The starting design was an antibody Fv modelled against large ribosomal subunit protein bL9 from Spirochaetota, where it lay across a helix and the neighbouring loops. All structures and binding effects described here come from computation, not experiment.

Target sequence: MKVILLENVVGLGKAGDIKNVADGYARNYLIPKKLAEVATRKKEEQLKLLSKKLAEKAKKFYENALSMKESLEREEIEIKVKAGEEGKLFGSVTNSDVARVLKEKGFDIDKRRILLDPVKLLGEYTVKIKLDEGVVASIKLKVTQE

Starting design: VH: QVQLQESGPGLVKPSETLSLTCTVSGFSVSDYVWHWVRQAPGKGLEWLGVIYSFGVTNYNTPFTSRLTISVDTSKNQFSLKLSSVTAADTAVYYCARESHYVLDHWGQGTLVTVSS VL: EIVLTQSPDFQSVTPKEKVTITCRASQSVLNLLHWYQQKPDQSPKLLIKHASTLESGIPSRFSGSGSGTDFTLTINSLEAEDAATYYCQQGYNYPFTFGQGTKLEIK

In silico complex, binder last:
Amino acid sequence: MKVILLENVVGLGKAGDIKNVADGYARNYLIPKKLAEVATRKKEEQLKLLSKKLAEKAKKFYENALSMKESLEREEIEIKVKAGEEGKLFGSVTNSDVARVLKEKGFDIDKRRILLDPVKLLGEYTVKIKLDEGVVASIKLKVTQE
Amino acid sequence: QVQLQESGPGLVKPSETLSLTCTVSGFSVSDYVWHWVRQAPGKGLEWLGVIYSFGVTNYNTPFTSRLTISVDTSKNQFSLKLSSVTAADTAVYYCARESHYVLDHWGQGTLVTVSS
Amino acid sequence: EIVLTQSPDFQSVTPKEKVTITCRASQSVLNLLHWYQQKPDQSPKLLIKHASTLESGIPSRFSGSGSGTDFTLTINSLEAEDAATYYCQQGYNYPFTFGQGTKLEIK
Repeated sequence: MKVILLENVVGLGKAGDIKNVADGYARNYLIPKKLAEVATRKKEEQLKLLSKKLAEKAKKFYENALSMKESLEREEIEIKVKAGEEGKLFGSVTNSDVARVLKEKGFDIDKRRILLDPVKLLGEYTVKIKLDEGVVASIKLKVTQE
Repeated sequence: QVQLQESGPGLVKPSETLSLTCTVSGFSVSDYVWHWVRQAPGKGLEWLGVIYSFGVTNYNTPFTSRLTISVDTSKNQFSLKLSSVTAADTAVYYCARESHYVLDHWGQGTLVTVSS
Repeated sequence: EIVLTQSPDFQSVTPKEKVTITCRASQSVLNLLHWYQQKPDQSPKLLIKHASTLESGIPSRFSGSGSGTDFTLTINSLEAEDAATYYCQQGYNYPFTFGQGTKLEIK
């Protein structure tokens, strides 16, 4: 018997999966316990259409994230700070500072997306920004003497 | 067919917040990139900002302190809030969809007048 | 910010003539330059995307050319319905920017 799982079933599959199982297992356990339902042709076609729609949606999300990555990577940011001898900063430059400078360029980005270890020396650094669908933007950061 | 419809108050008092909603039909708001553009009476087009479905935005520089764009996926809408408005913010406001860096679908526009 | 300068600001034209509108960008925008038509009391309508690609449903008398900083919109045989304001827009960098517009009128 072909069934659609309504919940995750250990050893069988995840909610939404279509499985062929023994008739007795379906009728006496899975269906009565509301762990599965009979997979009708109509229901299978509905699930197939949904799966295609989800794949198309994931592709659109990835393409949109690449678009933002391209926009961010055209930017170069500079933070001017007070530094002592040998370029040692009085404090540090953090992801909060990067978020602030990006906002001056119009980008409103949650600092939790910005990957930067605290910077304590003048120099050039790469800042990584987590977007969507595993896409990461890399922006050049210049930390210079004010 | 894709339809974009702006809605909100047509009259806003100075110093208050202008609030608009764009209702999207024919597509999910989460699938595309969304923009706001405005046009003062008798003037050209002015880009305000963009929002991505994962919550990253870019605002035109003069508006970074006053403008908020947000998305409500449950209502299939995105919105604009512009705080501390003046008469200079009187304009027709358009919502628009982006495809591949192009604004290919526009709403009909809604006039917002800032006046006492 | 990338400034787009259109020329001319205004043109009065005879039907069936060729019309040329230019857009100059203050820096390269590659081919990410688009053209819109706006008639009175209407929203902008996309004509040309990515410098030269005609949008679906737009008459073939419209064409676009150029890349980098210099772009041209051409109407090869002007019709009365083409009386409108035309805008170029760059999609290369935020903020997105528009040209100041070119108003075409029919003589």

Residues are numbered sequentially along each chain, not by an antibody scheme. The heavy chain supplied most of the interface. Its CDR-H1 met the target helix from Lys57 to Asn64, and CDR-H3 met it at Ser67 and Glu70. CDR-H2 covered a hydrophobic patch around target Met68 and ran beside the loop from Gly106 to Ile109. The light chain reached target Ser71, Arg74 and Phe107 through CDR-L3.

Round 1 made heavy Thr57Asn, at a residue whose backbone hydrogen-bonded to that of target Asp108. The variant was predicted to bind better and became the running best. Asparagine kept the bond, and heavy Tyr59 now rested against Asp108 too, so the benefit may have come from how the surrounding loop settled.

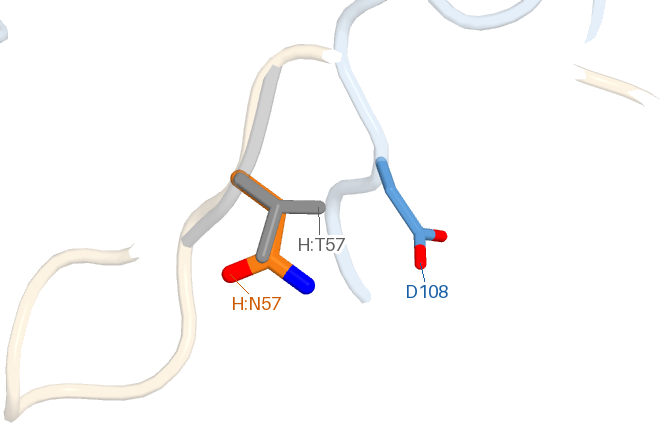
Heavy Thr57Asn beside target Asp108, with the old side chain gray, the new one orange and target residues blue. Here and below, any dashes link polar atoms that lie close in one sampled model; some don't hold up in repeat predictions, and the text doesn't count them.

Round 2 tried heavy Tyr52Phe. The tyrosine lay against target Asn64 and Met68 and hydrogen-bonded to Ser67. The substitution was predicted to be tolerated, leaving the running best unchanged. Phenylalanine touched the same residues without the hydrogen bond, which suggests that the ring mattered more than its hydroxyl.

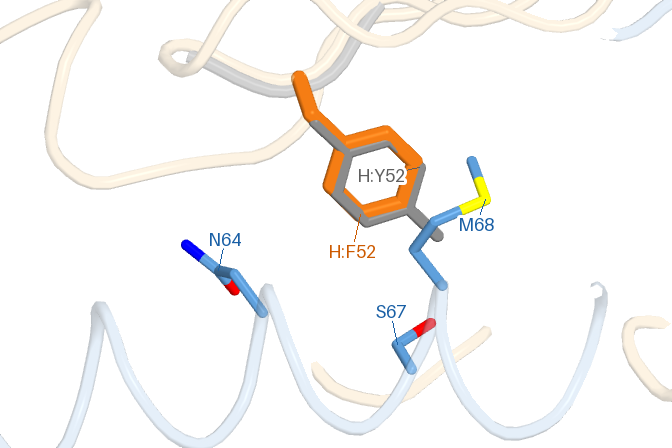
Heavy Tyr52Phe with target Asn64, Ser67 and Met68.

Round 3 combined heavy Asn57Thr/Asn58Glu. Asn57 held the backbone bond to target Asp108, while Asn58 touched target Gly106. The pair was predicted to be severely damaging and was dropped. No reliable binding pose emerged. Since threonine had been compatible with the starting pose, suspicion falls on the glutamate, whose charge might be unwelcome near Asp108, but it was not tested alone.

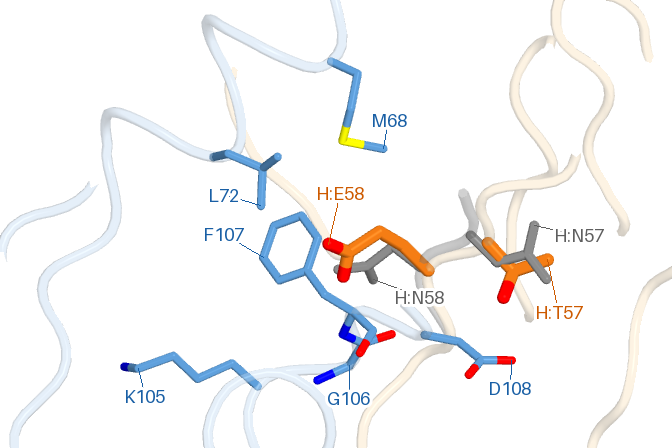
Heavy Asn57Thr/Asn58Glu laid onto the earlier design's pose, near target Lys105, Gly106, Phe107 and Asp108.

In round 4, heavy Asp31Leu replaced a residue that formed a salt bridge with target Lys57, touched Lys60 and bonded through its backbone to Asn64. This was expected to be a stronger binder, and it became the running best. Leucine retained the backbone bond and lay against Lys57, Lys60 and Phe61. Exposed salt bridges often contribute little, and covering the aromatic ring and the lysines' hydrocarbon stems was probably worth more.

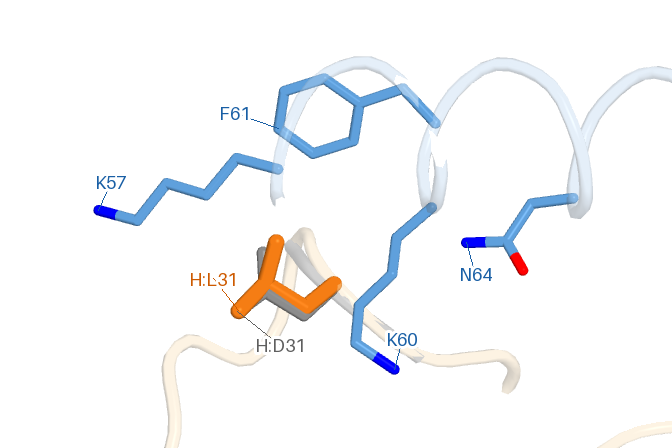
Heavy Asp31Leu among target Lys57, Lys60, Phe61 and Asn64.

Round 5 changed that same leucine, with its contacts to target Lys57, Lys60 and Phe61, through heavy Leu31Ser. Predicted binding was far worse, so leucine stayed. Serine preserved only the backbone bond to Asn64, apparently being too short to cover the surface that leucine, and in part aspartate, had reached.

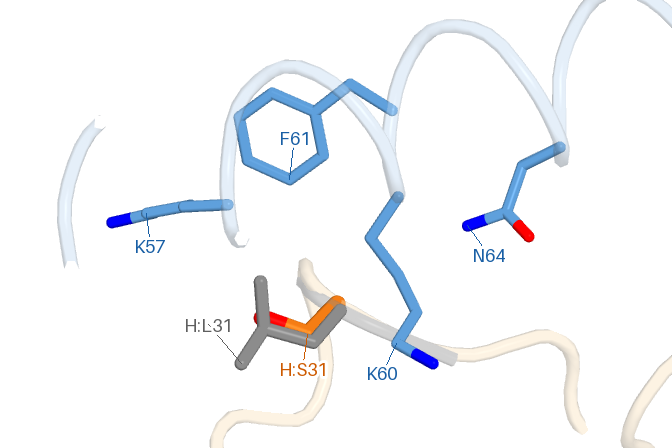
Heavy Leu31Ser with target Lys57, Lys60, Phe61 and Asn64.

Round 6 introduced heavy Phe54Ser. The phenylalanine ring sat among target Ala65, Met68, Leu131 and Asp132, and its backbone hydrogen-bonded to Arg113. The variant was expected to be a much weaker binder and was set aside. Only the backbone bond survived, probably leaving a largely hydrophobic hollow unfilled.

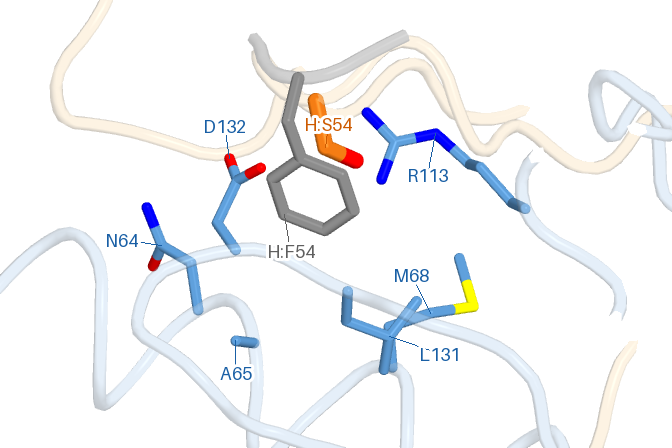
Heavy Phe54Ser with target Ala65, Met68, Arg113, Leu131 and Asp132.

Round 7 tested heavy Ser30Asp, where serine only grazed target Phe61 and Asn64. Predicted binding was about the same, and serine remained. Aspartate made fuller contact with Phe61, but a carboxylate against a nonpolar ring probably offers little.

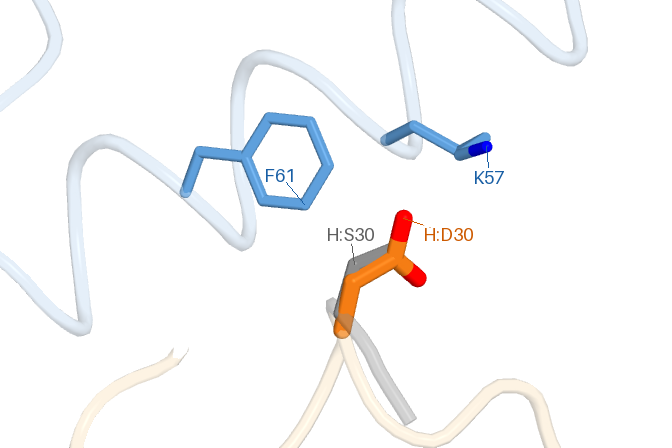
Heavy Ser30Asp near target Lys57 and Phe61.

Round 8 paired heavy Val33Pro/Tyr101Lys. The valine rested on target Asn64, while the tyrosine touched Ser67 and hydrogen-bonded to Glu70. Together the substitutions were predicted to be highly advantageous, and both entered the running best. Proline scarcely reached Asn64, whereas lysine hydrogen-bonded to Ser71 and to both the backbone and side chain of Ser67. Those bonds could explain the gain, but proline may also have steadied its loop, and neither substitution was tested separately.

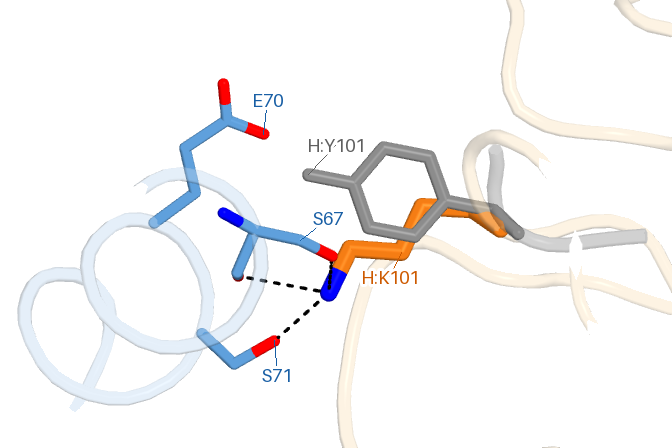
Heavy Tyr101Lys with target Ser67, Glu70 and Ser71.

Round 9 made heavy Ser30Asp/light Asn93Gly. Both old residues were peripheral, the serine brushing target Phe61 and Asn64 and the asparagine brushing Arg74. The combination was predicted to be tolerated but was not carried forward. Aspartate again leaned on Phe61, and glycine had no lasting contact, consistent with neither position contributing much.

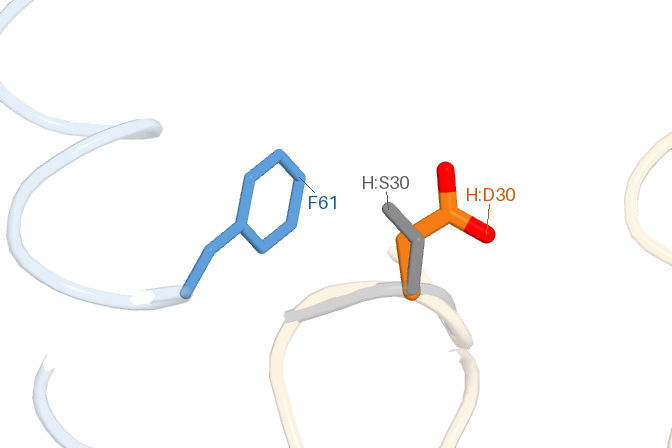
Heavy Ser30Asp beside target Phe61.

Round 10 brought heavy Pro33Leu/Asn58Gln. The proline lightly touched target Asn64, and the asparagine met Gly106 and hydrogen-bonded to the backbone of Lys105. This variant was predicted to bind far worse and was discarded. It could not be placed on the target with confidence, so contacts cannot explain the loss. Either larger side chain might have crowded the interface.

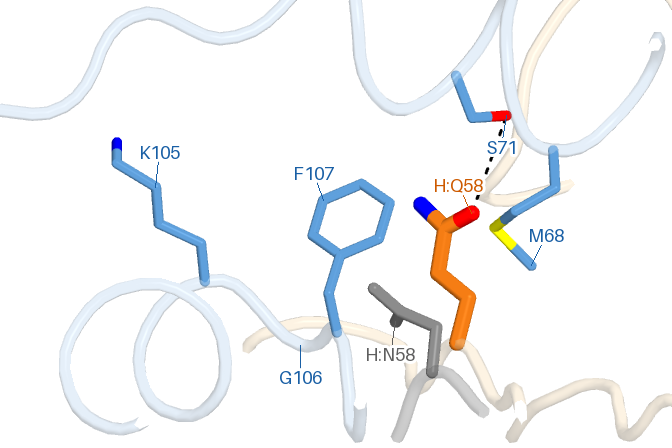
Heavy Asn58Gln with target Lys105, Gly106 and Phe107.

Round 11 returned to the ring lying among target Ala65, Met68, Leu131 and Asp132, this time with heavy Phe54Leu. The substitution was predicted to be very damaging, and phenylalanine was retained. Leucine kept the other contacts at this position but missed Met68. Heavy Val56 also lost touch with target Arg113, as did heavy Tyr59 with target Asp108, suggesting that a smaller side chain disturbed the seating of the loop.

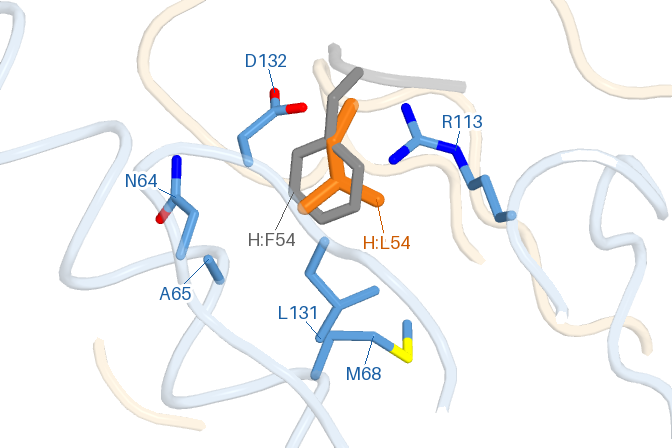
Heavy Phe54Leu with target Ala65, Met68, Arg113, Leu131 and Asp132.

In round 12, light Tyr94Asn replaced a ring that lay against target Ser71 and Phe107. A much weaker binder was expected, so the running best stood. Asparagine only skimmed Ser71 and lost Phe107. Heavy Asn58 also exchanged its previous contacts for a hydrogen bond to the backbone of target Gly106. The tyrosine probably supplied aromatic packing and helped position this part of the heavy chain.

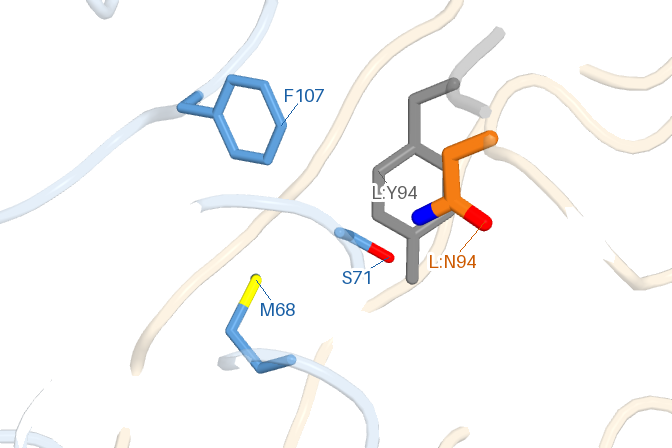
Light Tyr94Asn with target Met68, Ser71 and Phe107.

Round 13 tried heavy Phe54Ile, again replacing the ring that contacted target Ala65, Met68, Leu131 and Asp132. The variant was predicted to bind far worse and was not kept. Isoleucine held the backbone bond and touched Arg113, Leu131 and Asp132, but not Ala65 or Met68, while heavy Asn58 lost its bond to target Lys105. Serine, leucine and isoleucine had all lost Met68, so reach and shape seem to matter here beyond hydrophobicity alone.

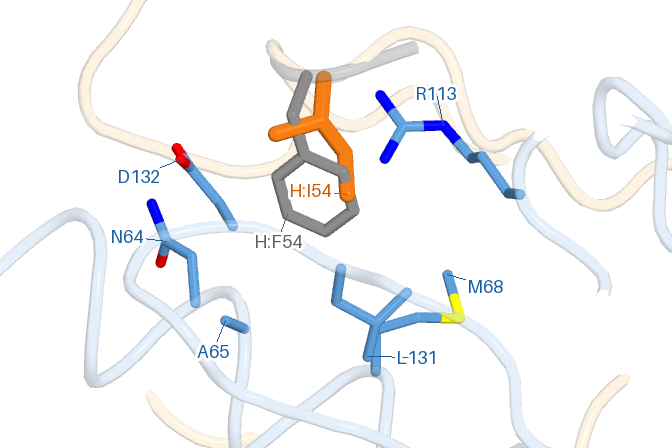
Heavy Phe54Ile with target Ala65, Met68, Arg113, Leu131 and Asp132.

Round 14 combined heavy Asn58Gly/Lys101Phe. The asparagine engaged target Lys105 and Gly106, and the lysine hydrogen-bonded to Ser67 and Ser71. The pair was predicted to be strongly damaging and was rejected. There was no dependable pose to inspect. Neither new residue has a side chain able to make those hydrogen bonds, which is a plausible cause, though the loss cannot be assigned to either one.

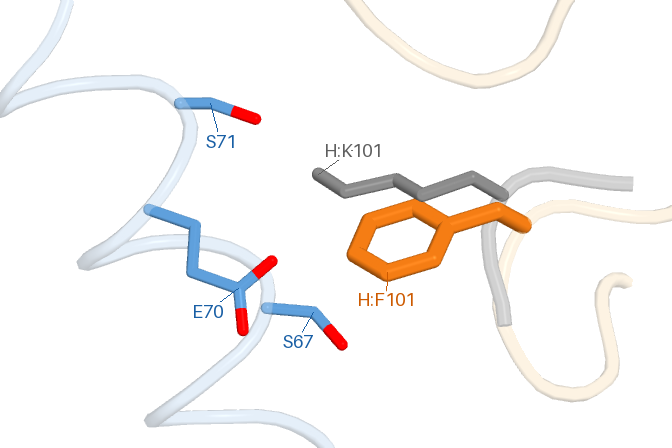
Heavy Lys101Phe with target Ser67, Glu70 and Ser71.

Round 15 made light Asn93Trp, at a residue in only glancing contact with target Arg74. The substitution was predicted to be tolerated, and the running best did not change. Tryptophan settled against Arg74, but heavy Asn58 and Lys101 lost their bonds to the backbones of target Lys105 and Ser67, respectively. The gain and losses may have cancelled.

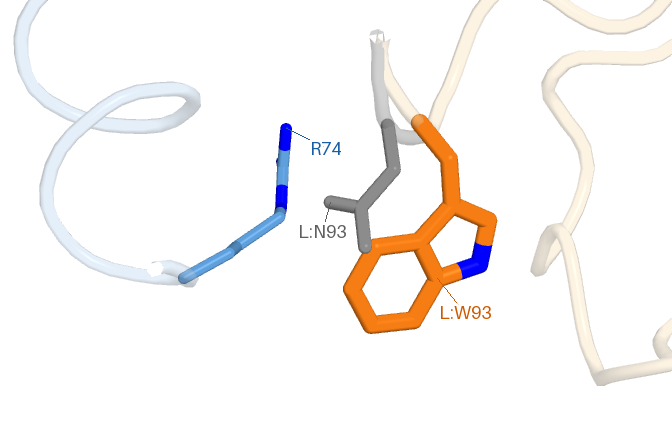
Light Asn93Trp beside target Arg74.

The best design overall was the one reached in round 8. It carried heavy Asp31Leu/Val33Pro/Thr57Asn/Tyr101Lys with an unchanged light chain, had a confidently modelled interface, and was predicted to bind far better than the start.

Final design: VH: QVQLQESGPGLVKPSETLSLTCTVSGFSVSLYPWHWVRQAPGKGLEWLGVIYSFGVNNYNTPFTSRLTISVDTSKNQFSLKLSSVTAADTAVYYCARESHKVLDHWGQGTLVTVSS VL: EIVLTQSPDFQSVTPKEKVTITCRASQSVLNLLHWYQQKPDQSPKLLIKHASTLESGIPSRFSGSGSGTDFTLTINSLEAEDAATYYCQQGYNYPFTFGQGTKLEIK

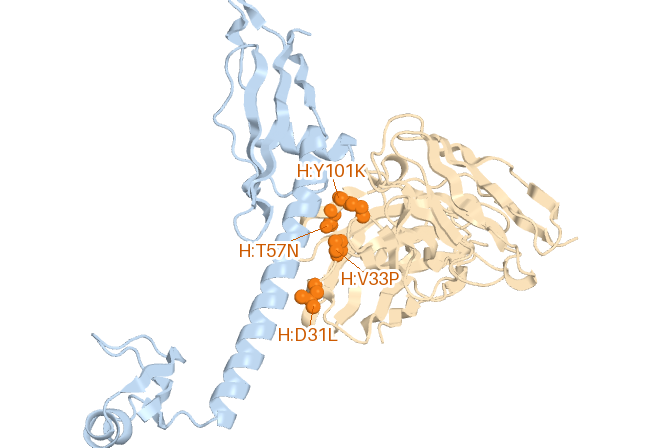
The whole final complex, with the target pale blue, the binder pale orange and the side chains that differ from the start as orange spheres.

Against this target, the predictions favor well-fitted nonpolar contacts: phenylalanine at heavy 54 reaching target Met68, leucine at heavy 31 across target Lys57, Lys60 and Phe61, and tyrosine at light 94 against target Ser71 and Phe107. Around these, they favor asparagine at heavy 57 beside target Asp108, and lysine at heavy 101 bonding to target Ser67 and Ser71, accompanied by proline at heavy 33. They also favor keeping heavy Asn58, since every variant that replaced it was predicted to bind far worse, although each carried a second substitution. Heavy 52 accepted either tyrosine or phenylalanine, and heavy 30 and light 93 tolerated the changes tried without benefit. The main things to avoid are small polar side chains at heavy 31, heavy 54 or light 94, and aliphatic replacements for the ring at heavy 54.